The surface this binder covers on the chaperone modulatory protein CbpM, from Rhodospirillales, is mostly helical. It includes an acidic stretch interspersed with alanines and leucines, and a separate patch rich in arginine. The binder is a nanobody of 118 residues. Every structure and outcome described here is a computational prediction, and none comes from an assay.

Target sequence: MDRNDMDQHGARWRTEEVLATCRRVSSAQLTVWVERHWLRPRHEGTGFVFSAADMARLELICDLREDLALDDEAMPVVLSLLDTVYGLRRRLRVLAEAIGDLPPEARYLLQDELRKREEKEE

Starting nanobody: QVQLVESGGGLVQPGGSLRLSCAASGFALGYYATTWVRQAPGKGPEWIAVIDPDGYIYRTDSTKGRFTISRDNAKNTLYLQMTSLKPEDTALYYCAKLRPVNPGRYYRGPGTQVTVSS

A model of the two together, with the target as the first chain:
Amino acid sequence: MDRNDMDQHGARWRTEEVLATCRRVSSAQLTVWVERHWLRPRHEGTGFVFSAADMARLELICDLREDLALDDEAMPVVLSLLDTVYGLRRRLRVLAEAIGDLPPEARYLLQDELRKREEKEE
Amino acid sequence: QVQLVESGGGLVQPGGSLRLSCAASGFALGYYATTWVRQAPGKGPEWIAVIDPDGYIYRTDSTKGRFTISRDNAKNTLYLQMTSLKPEDTALYYCAKLRPVNPGRYYRGPGTQVTVSS
Repeated sequence: MDRNDMDQHGARWRTEEVLATCRRVSSAQLTVWVERHWLRPRHEGTGFVFSAADMARLELICDLREDLALDDEAMPVVLSLLDTVYGLRRRLRVLAEAIGDLPPEARYLLQDELRKREEKEE
Repeated sequence: QVQLVESGGGLVQPGGSLRLSCAASGFALGYYATTWVRQAPGKGPEWIAVIDPDGYIYRTDSTKGRFTISRDNAKNTLYLQMTSLKPEDTALYYCAKLRPVNPGRYYRGPGTQVTVSS
């Protein structure tokens, strides 16, 4: 449940704390990645505040650069595709939970209809 | 500091159940792909299940659905529910934080021993 994860703990990192925590990024790189919108920390006062979600995205960018040697043109494409995949999976999870909350008779009818449609396609 | 600490292992009889816990600190567990891995004496590591940040789950065939990975993001804890345990399940079980491309590159905990014996 990614939305609840973003709100958990209320953890916040200032830029200097980010750099101390993640030693795979320089101050210059972090500035560029924020300017390119690869990271979107909240702007508060004169600086940026990074959430737990922002820290995880920072680590993701670092991992992708190390493991796939992605260049600056490829990185935003990969990040966009990952965001799309996670968005689609989140929507599917929400639908599955809603179906699971249905009364048994309604759930049976829905599941039966879904089975028919899947057989028709594949 | 980034830490993973497993618990819940022990001695159990064949056919029994155990629930392993992995408490994470220093990072928000639910934003990363995480896994349970086991290693029996004299064997290489064997992954069991992975849960992605969005909650999608991958499972190995070797446990044949007897083991279920889950997590509680509010408690920052990963779980492995184990049922119908067999002597071959005897191993050190540990959790790990995975990298997206190379799941063999991971940060792991020290593990918790599970021994299935009469």

Residues are numbered sequentially along each chain, without an antibody numbering scheme. Each step makes substitutions in the baseline, the best design so far.

Do Y56->F and R99->N impair predicted binding? The binder's Y56, in CDR2, rests against target R89. Its R99, in CDR3, forms salt bridges with target D63, E66 and D67, close to the like charge of target R24.

Result: Yes, predicted binding is severely impaired, and the variant has no reliable placement. Losing the salt bridges is a plausible cause, but the two substitutions cannot be separated here.

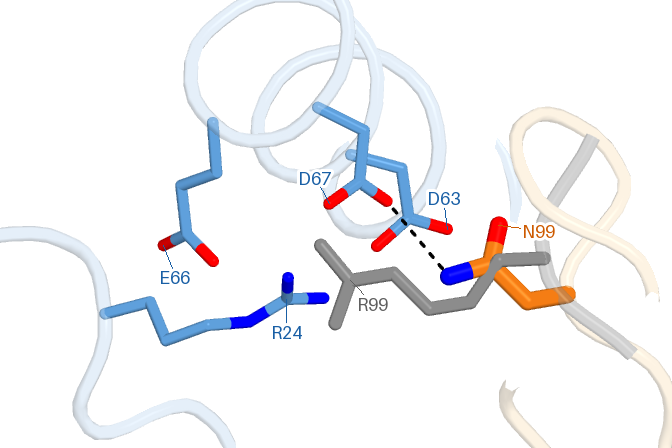
R99->N beside target R24, D63, E66 and D67, with the old side chain gray, the new one orange and the target's residues blue. The close-ups each come from a single predicted structure, whose polar contacts are dashed; a bond that most other predictions lack is treated as absent in the text.

Do Y31->N and R99->K weaken modelled binding? In CDR1, Y31 lies against target M6, A52, A53 and A56, while R99 pairs with the acidic stretch.

Result: Yes, they weaken it greatly in the model, and no dependable binding mode emerges. Lysine keeps the positive charge, so the loss may reflect the missing aromatic ring, arginine's particular shape, or both.

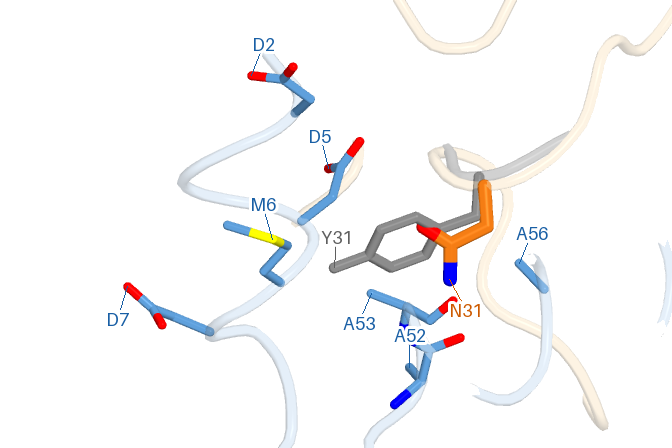
Y31->N, laid onto the earlier design's pose, near target M6, A52, A53 and A56.

Should R99->N alone be considered a downgrade from the baseline? It replaces the arginine that bridges to target D63, E66 and D67.

Result: Yes, a large predicted downgrade, with the binder's position left uncertain. This isolates position 99: a short, neutral amide probably cannot replace a long cation among these carboxylates.

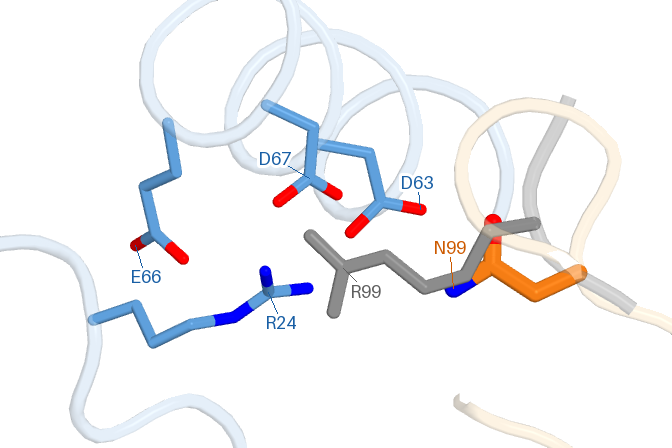
R99->N with target R24, D63, E66 and D67.

If V101->I and R105->K were made in CDR3, would the binder be expected to lose grip? V101 touches target D67 and L68, and R105 forms a salt bridge with D67.

Result: Yes, its predicted grip loosens, and the complex cannot be modelled with confidence. Both substitutions are conservative. Isoleucine's extra bulk may fit poorly, but there are no trustworthy contacts to confirm that.

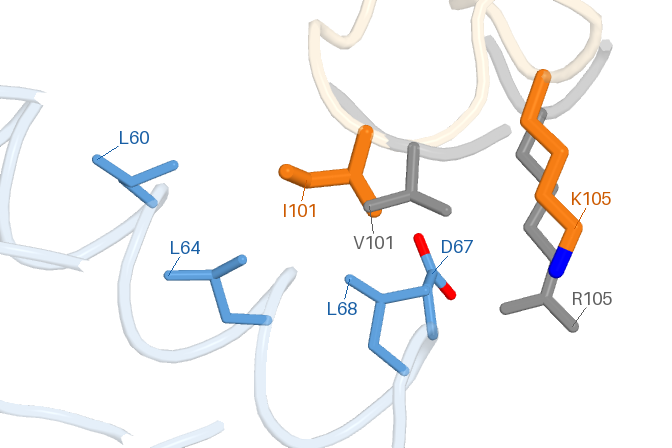
V101->I and R105->K near target L60, L64, D67 and L68.

Is a variant with D54->Q and Y56->F in CDR2 likely to gain or lose affinity? D54 touches target Y86, forms a salt bridge with R89 and makes a backbone hydrogen bond with R93. The binder's Y56 also leans on R89.

Result: It is predicted to gain affinity and becomes the baseline. Q54 trades the salt bridge for a hydrogen bond to R89 and keeps the other contacts, while F56 still lies against R89. A neutral amide may suffice because binder D52 already pairs with that arginine, though neither substitution can be credited alone.

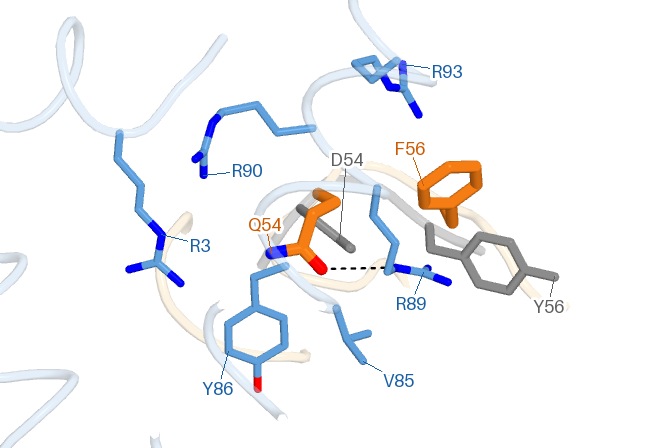
D54->Q and Y56->F beside target Y86, R89, R90 and R93.

True or false: compared with the baseline, P100->Y changes predicted binding very little? This CDR3 proline sits against target L60 and D63.

Result: False; predicted binding improves, and Y100 is carried forward. The tyrosine keeps both contacts, reaches target E59 and adds a backbone hydrogen bond to D63. Binder V101 also gains contact with target D63 and L64. A larger side chain and a freer backbone probably let the loop settle more closely on the helix.

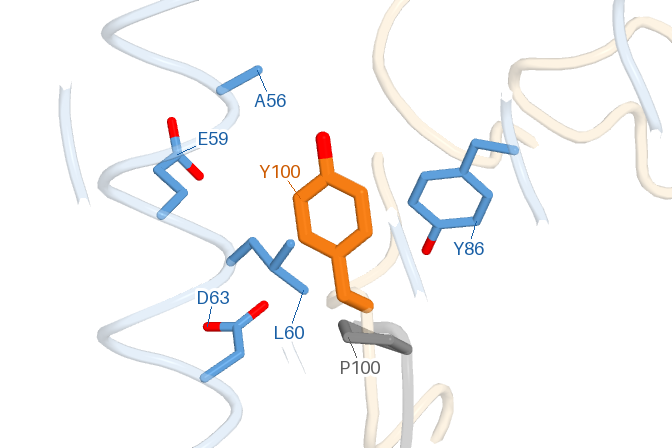
P100->Y with target A56, E59, L60, D63 and Y86.

Do Q54->D and Y100->L impair computed binding? Q54 touches target Y86 and hydrogen-bonds with R89 and R93, while Y100 covers target E59, L60 and D63.

Result: Yes, computed binding is badly impaired. D54 regains its salt bridge but no longer nestles against Y86 and R89. L100 touches target L60 and L82 but gives up E59 and D63, and binder V101 loses target L64. Leucine may seat the loop less well, although the aspartate could share the blame.

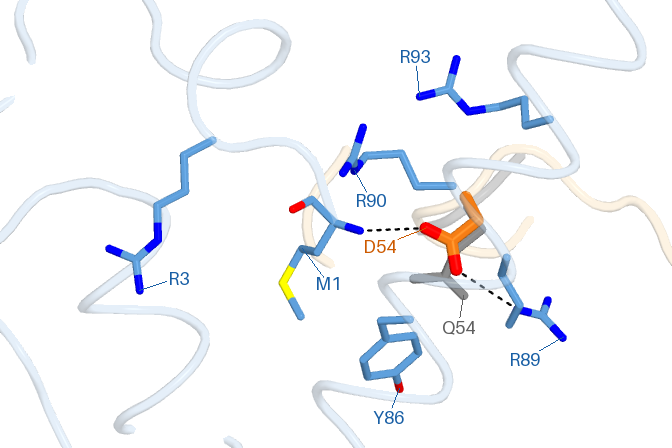
Q54->D near target Y86, R89, R90 and R93.

Does R99->N weaken predicted binding now that Y100 is next door? The arginine still pairs with target D63, E66 and D67.

Result: Yes, it sharply weakens predicted binding and leaves no convincing docked arrangement. The gains elsewhere apparently cannot compensate for those salt bridges.

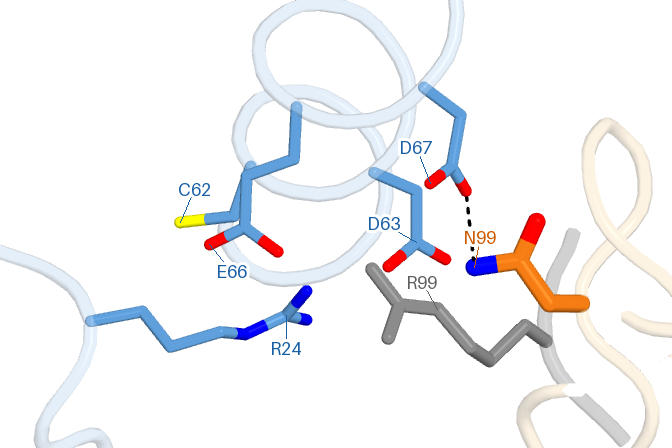
R99->N among target R24, C62, D63, E66 and D67.

Should we regard R99->S as a downgrade from the baseline? Here a small hydroxyl replaces the group that meets target D63, E66 and D67.

Result: Yes, a steep computed downgrade, with no secure placement. Serine, like asparagine, probably lacks both the reach and the charge this site favors.

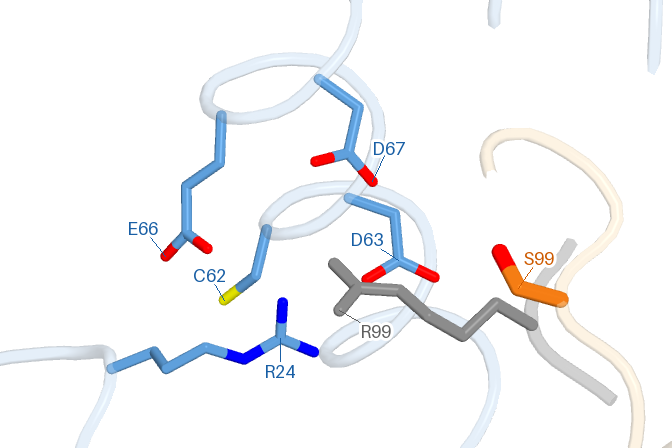
R99->S among target R24, C62, D63, E66 and D67.

Would F56->V with R99->D loosen the modelled grip? F56 lies along target R89, and R99 engages the acidic cluster.

Result: Yes, the modelled grip loosens greatly, and the bound arrangement is unresolved. Aspartate would be expected to repel the target's carboxylates, and valine offers R89 less surface, but their separate costs are unknown.

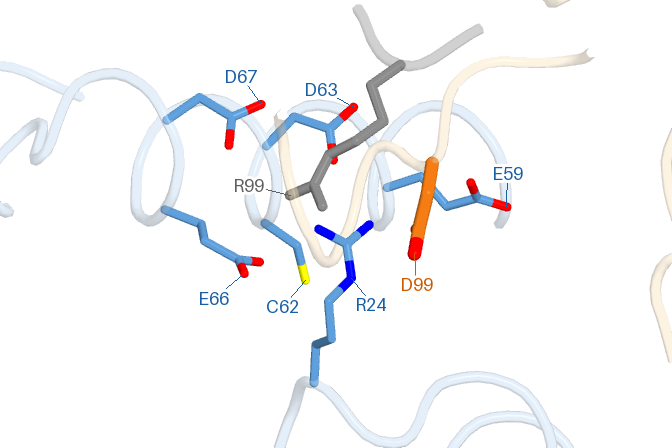
R99->D, laid onto the earlier design's pose, near target R24, D63, E66 and D67.

Are G104->S and R105->K in CDR3 likely to raise or lower affinity? G104 has no steady contact with the target, and in this baseline R105 only grazes target E66 and D67.

Result: Affinity is predicted to rise, and both substitutions join the baseline. K105 forms a salt bridge with D67, binder R99 now also presses against D67, and S104 makes no lasting contact. Lysine may fit this spot better, or serine may shape the loop. Since R105->K also appeared in an earlier losing pair, any benefit may depend on its neighbors.

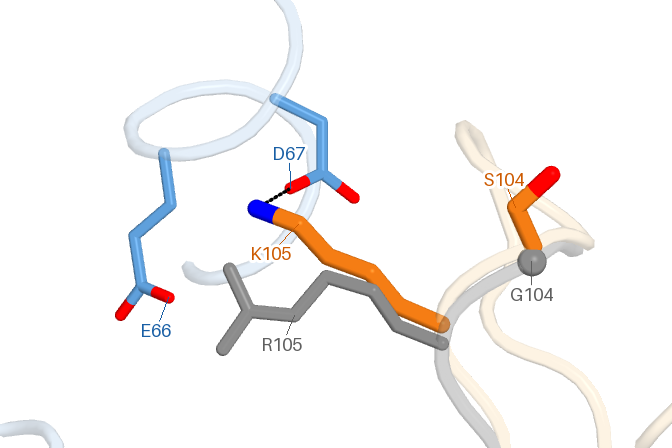
G104->S and R105->K beside target E66 and D67.

True or false: reverting with Q54->D and Y100->P hardly changes computed binding? Q54 hydrogen-bonds to target R89, and Y100 spans target E59, L60 and D63.

Result: False; computed binding deteriorates greatly. D54 restores the salt bridge to R89. P100 touches the same residues as tyrosine but lacks the backbone hydrogen bond to D63. Binder R99 loses its close packing with D63 and D67, and binder N102 loses a backbone hydrogen bond to D67. Proline probably unsettles the loop, consistent with the earlier gain from P100->Y alone, though D54 may contribute.

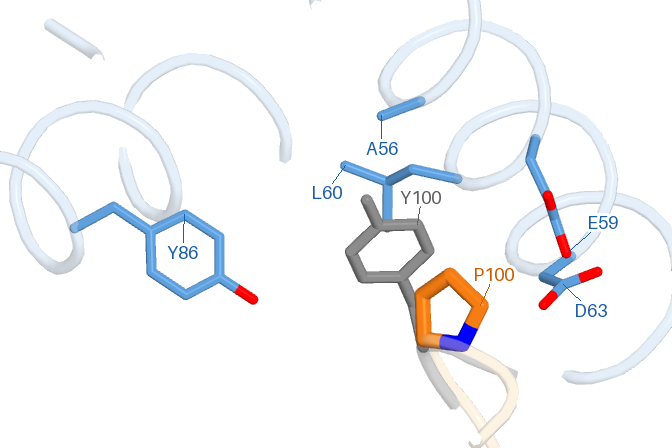
Y100->P with target A56, E59, L60, D63 and Y86.

Does R99->N impair predicted binding with K105 in place? R99 now lies against target D63 and D67 and forms salt bridges with both, as well as with E66.

Result: Yes, predicted binding is again heavily impaired, and the binder cannot be placed reliably. The lysine's link to D67 seems to be no substitute for the arginine.

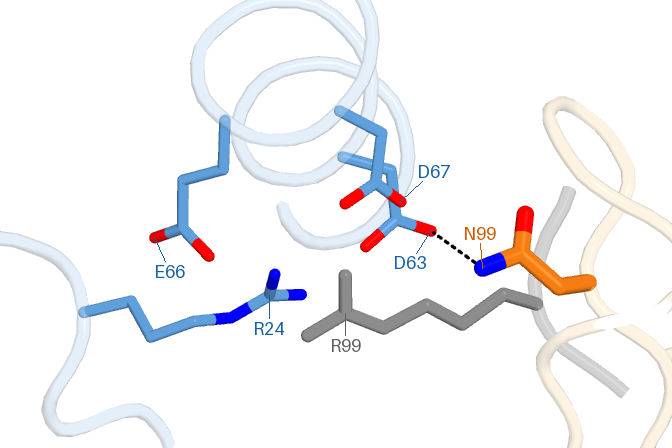
R99->N beside target R24, D63, E66 and D67.

Do Y31->V and F56->Q weaken modelled binding? Y31 hydrogen-bonds to target N4 and covers M6, A52, A53 and A56, while F56 rests on target R89 and R93.

Result: Yes, modelled binding is far weaker, with no well-defined complex. Each substitution removes a broad aromatic face, which probably costs packing, but this step cannot tell us which matters more.

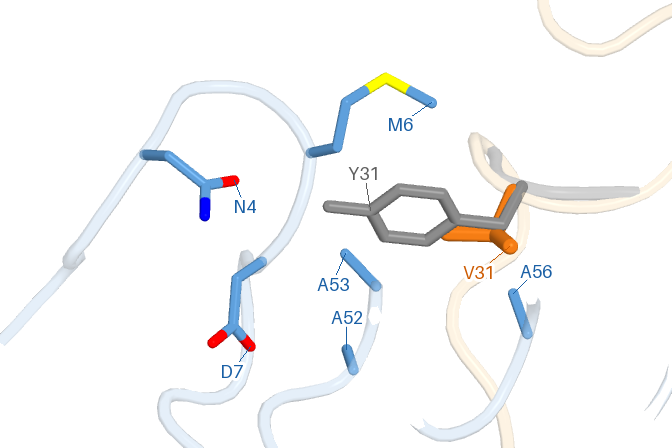
Y31->V, laid onto the earlier design's pose, near target N4, M6, A52, A53 and A56.

Is R99->K on its own a downgrade from the baseline? It exchanges one cation for another opposite target D63, E66 and D67.

Result: Yes, a large predicted downgrade. K99 keeps salt bridges to D63 and D67 but misses E66. Binder Y100 loses target E59 and D63, including the backbone hydrogen bond, and touches L82 instead. Charge alone appears insufficient: arginine's broad guanidinium group probably spans the acids and helps hold the neighboring residue in place.

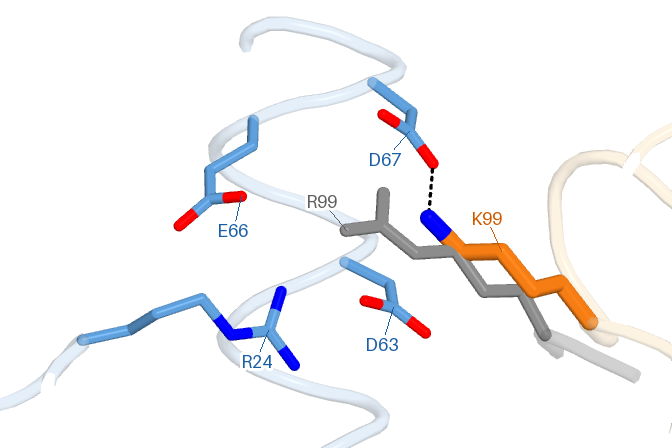
R99->K with target R24, D63, E66 and D67.

If Y32->R and V101->T were made, would the predicted grip loosen? Y32, in CDR1, touches target A56 and hydrogen-bonds to E59. V101 sits against target D63, L64, D67 and L68.

Result: Yes, the predicted grip loosens drastically, and no placement is trustworthy. Threonine puts a hydroxyl beside leucines, and arginine may not reproduce tyrosine's fit despite the nearby acid. Either could account for the loss.

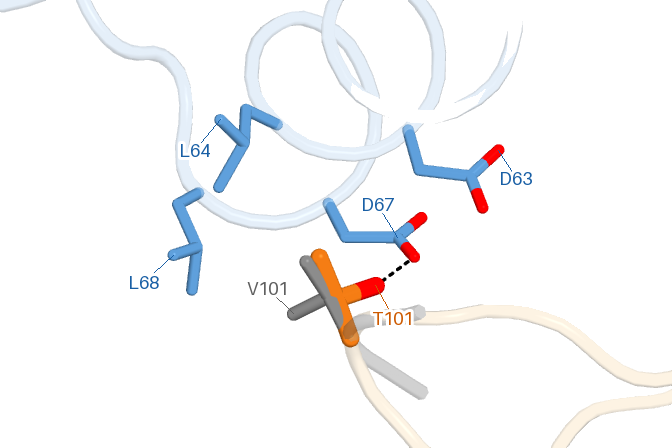
V101->T near target D63, L64, D67 and L68.

The best design overall carries D54->Q, Y56->F, P100->Y, G104->S and R105->K. It is predicted to bind far better than the starting nanobody, and its interface is modelled with confidence.

Final sequence: QVQLVESGGGLVQPGGSLRLSCAASGFALGYYATTWVRQAPGKGPEWIAVIDPQGFIYRTDSTKGRFTISRDNAKNTLYLQMTSLKPEDTALYYCAKLRYVNPSKYYRGPGTQVTVSS

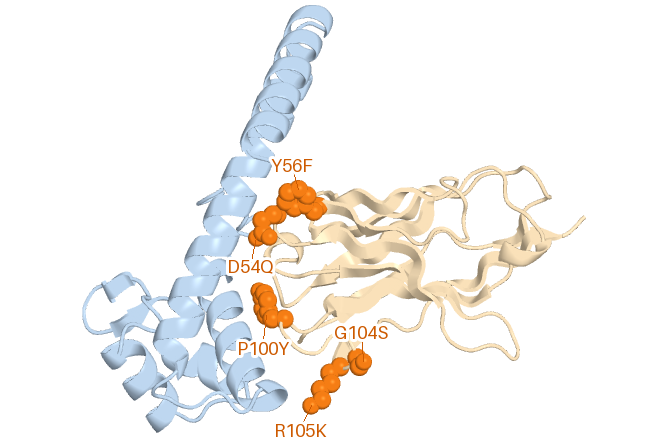
The whole final complex, with the target pale blue, the binder pale orange and the side chains that differ from the start as orange spheres.

What, then, does this target want from a binder? The predictions most clearly favor arginine at binder position 99, facing target D63, E66 and D67, with binder K97 and K105 pairing with E59 and D67 respectively. They favor tyrosine at 100, lying across target E59, L60 and D63, and support keeping a small hydrophobic valine at 101 against target L64 and L68.

Outside CDR3, the evidence comes from paired substitutions and is less direct. The favored design keeps aromatic Y31 and Y32 over the target's alanine patch and E59. It surrounds target R89 with an acid at 52, a neutral amide at 54, an aromatic ring at 56 and a hydrogen-bonding tyrosine at 58.

Above all, the predictions argue against replacing R99, even with lysine. They also disfavor proline at 100 and, more tentatively, leucine at 100, a bulkier or polar residue at 101, a return to aspartate at 54, and the loss of the rings at 31, 32 and 56.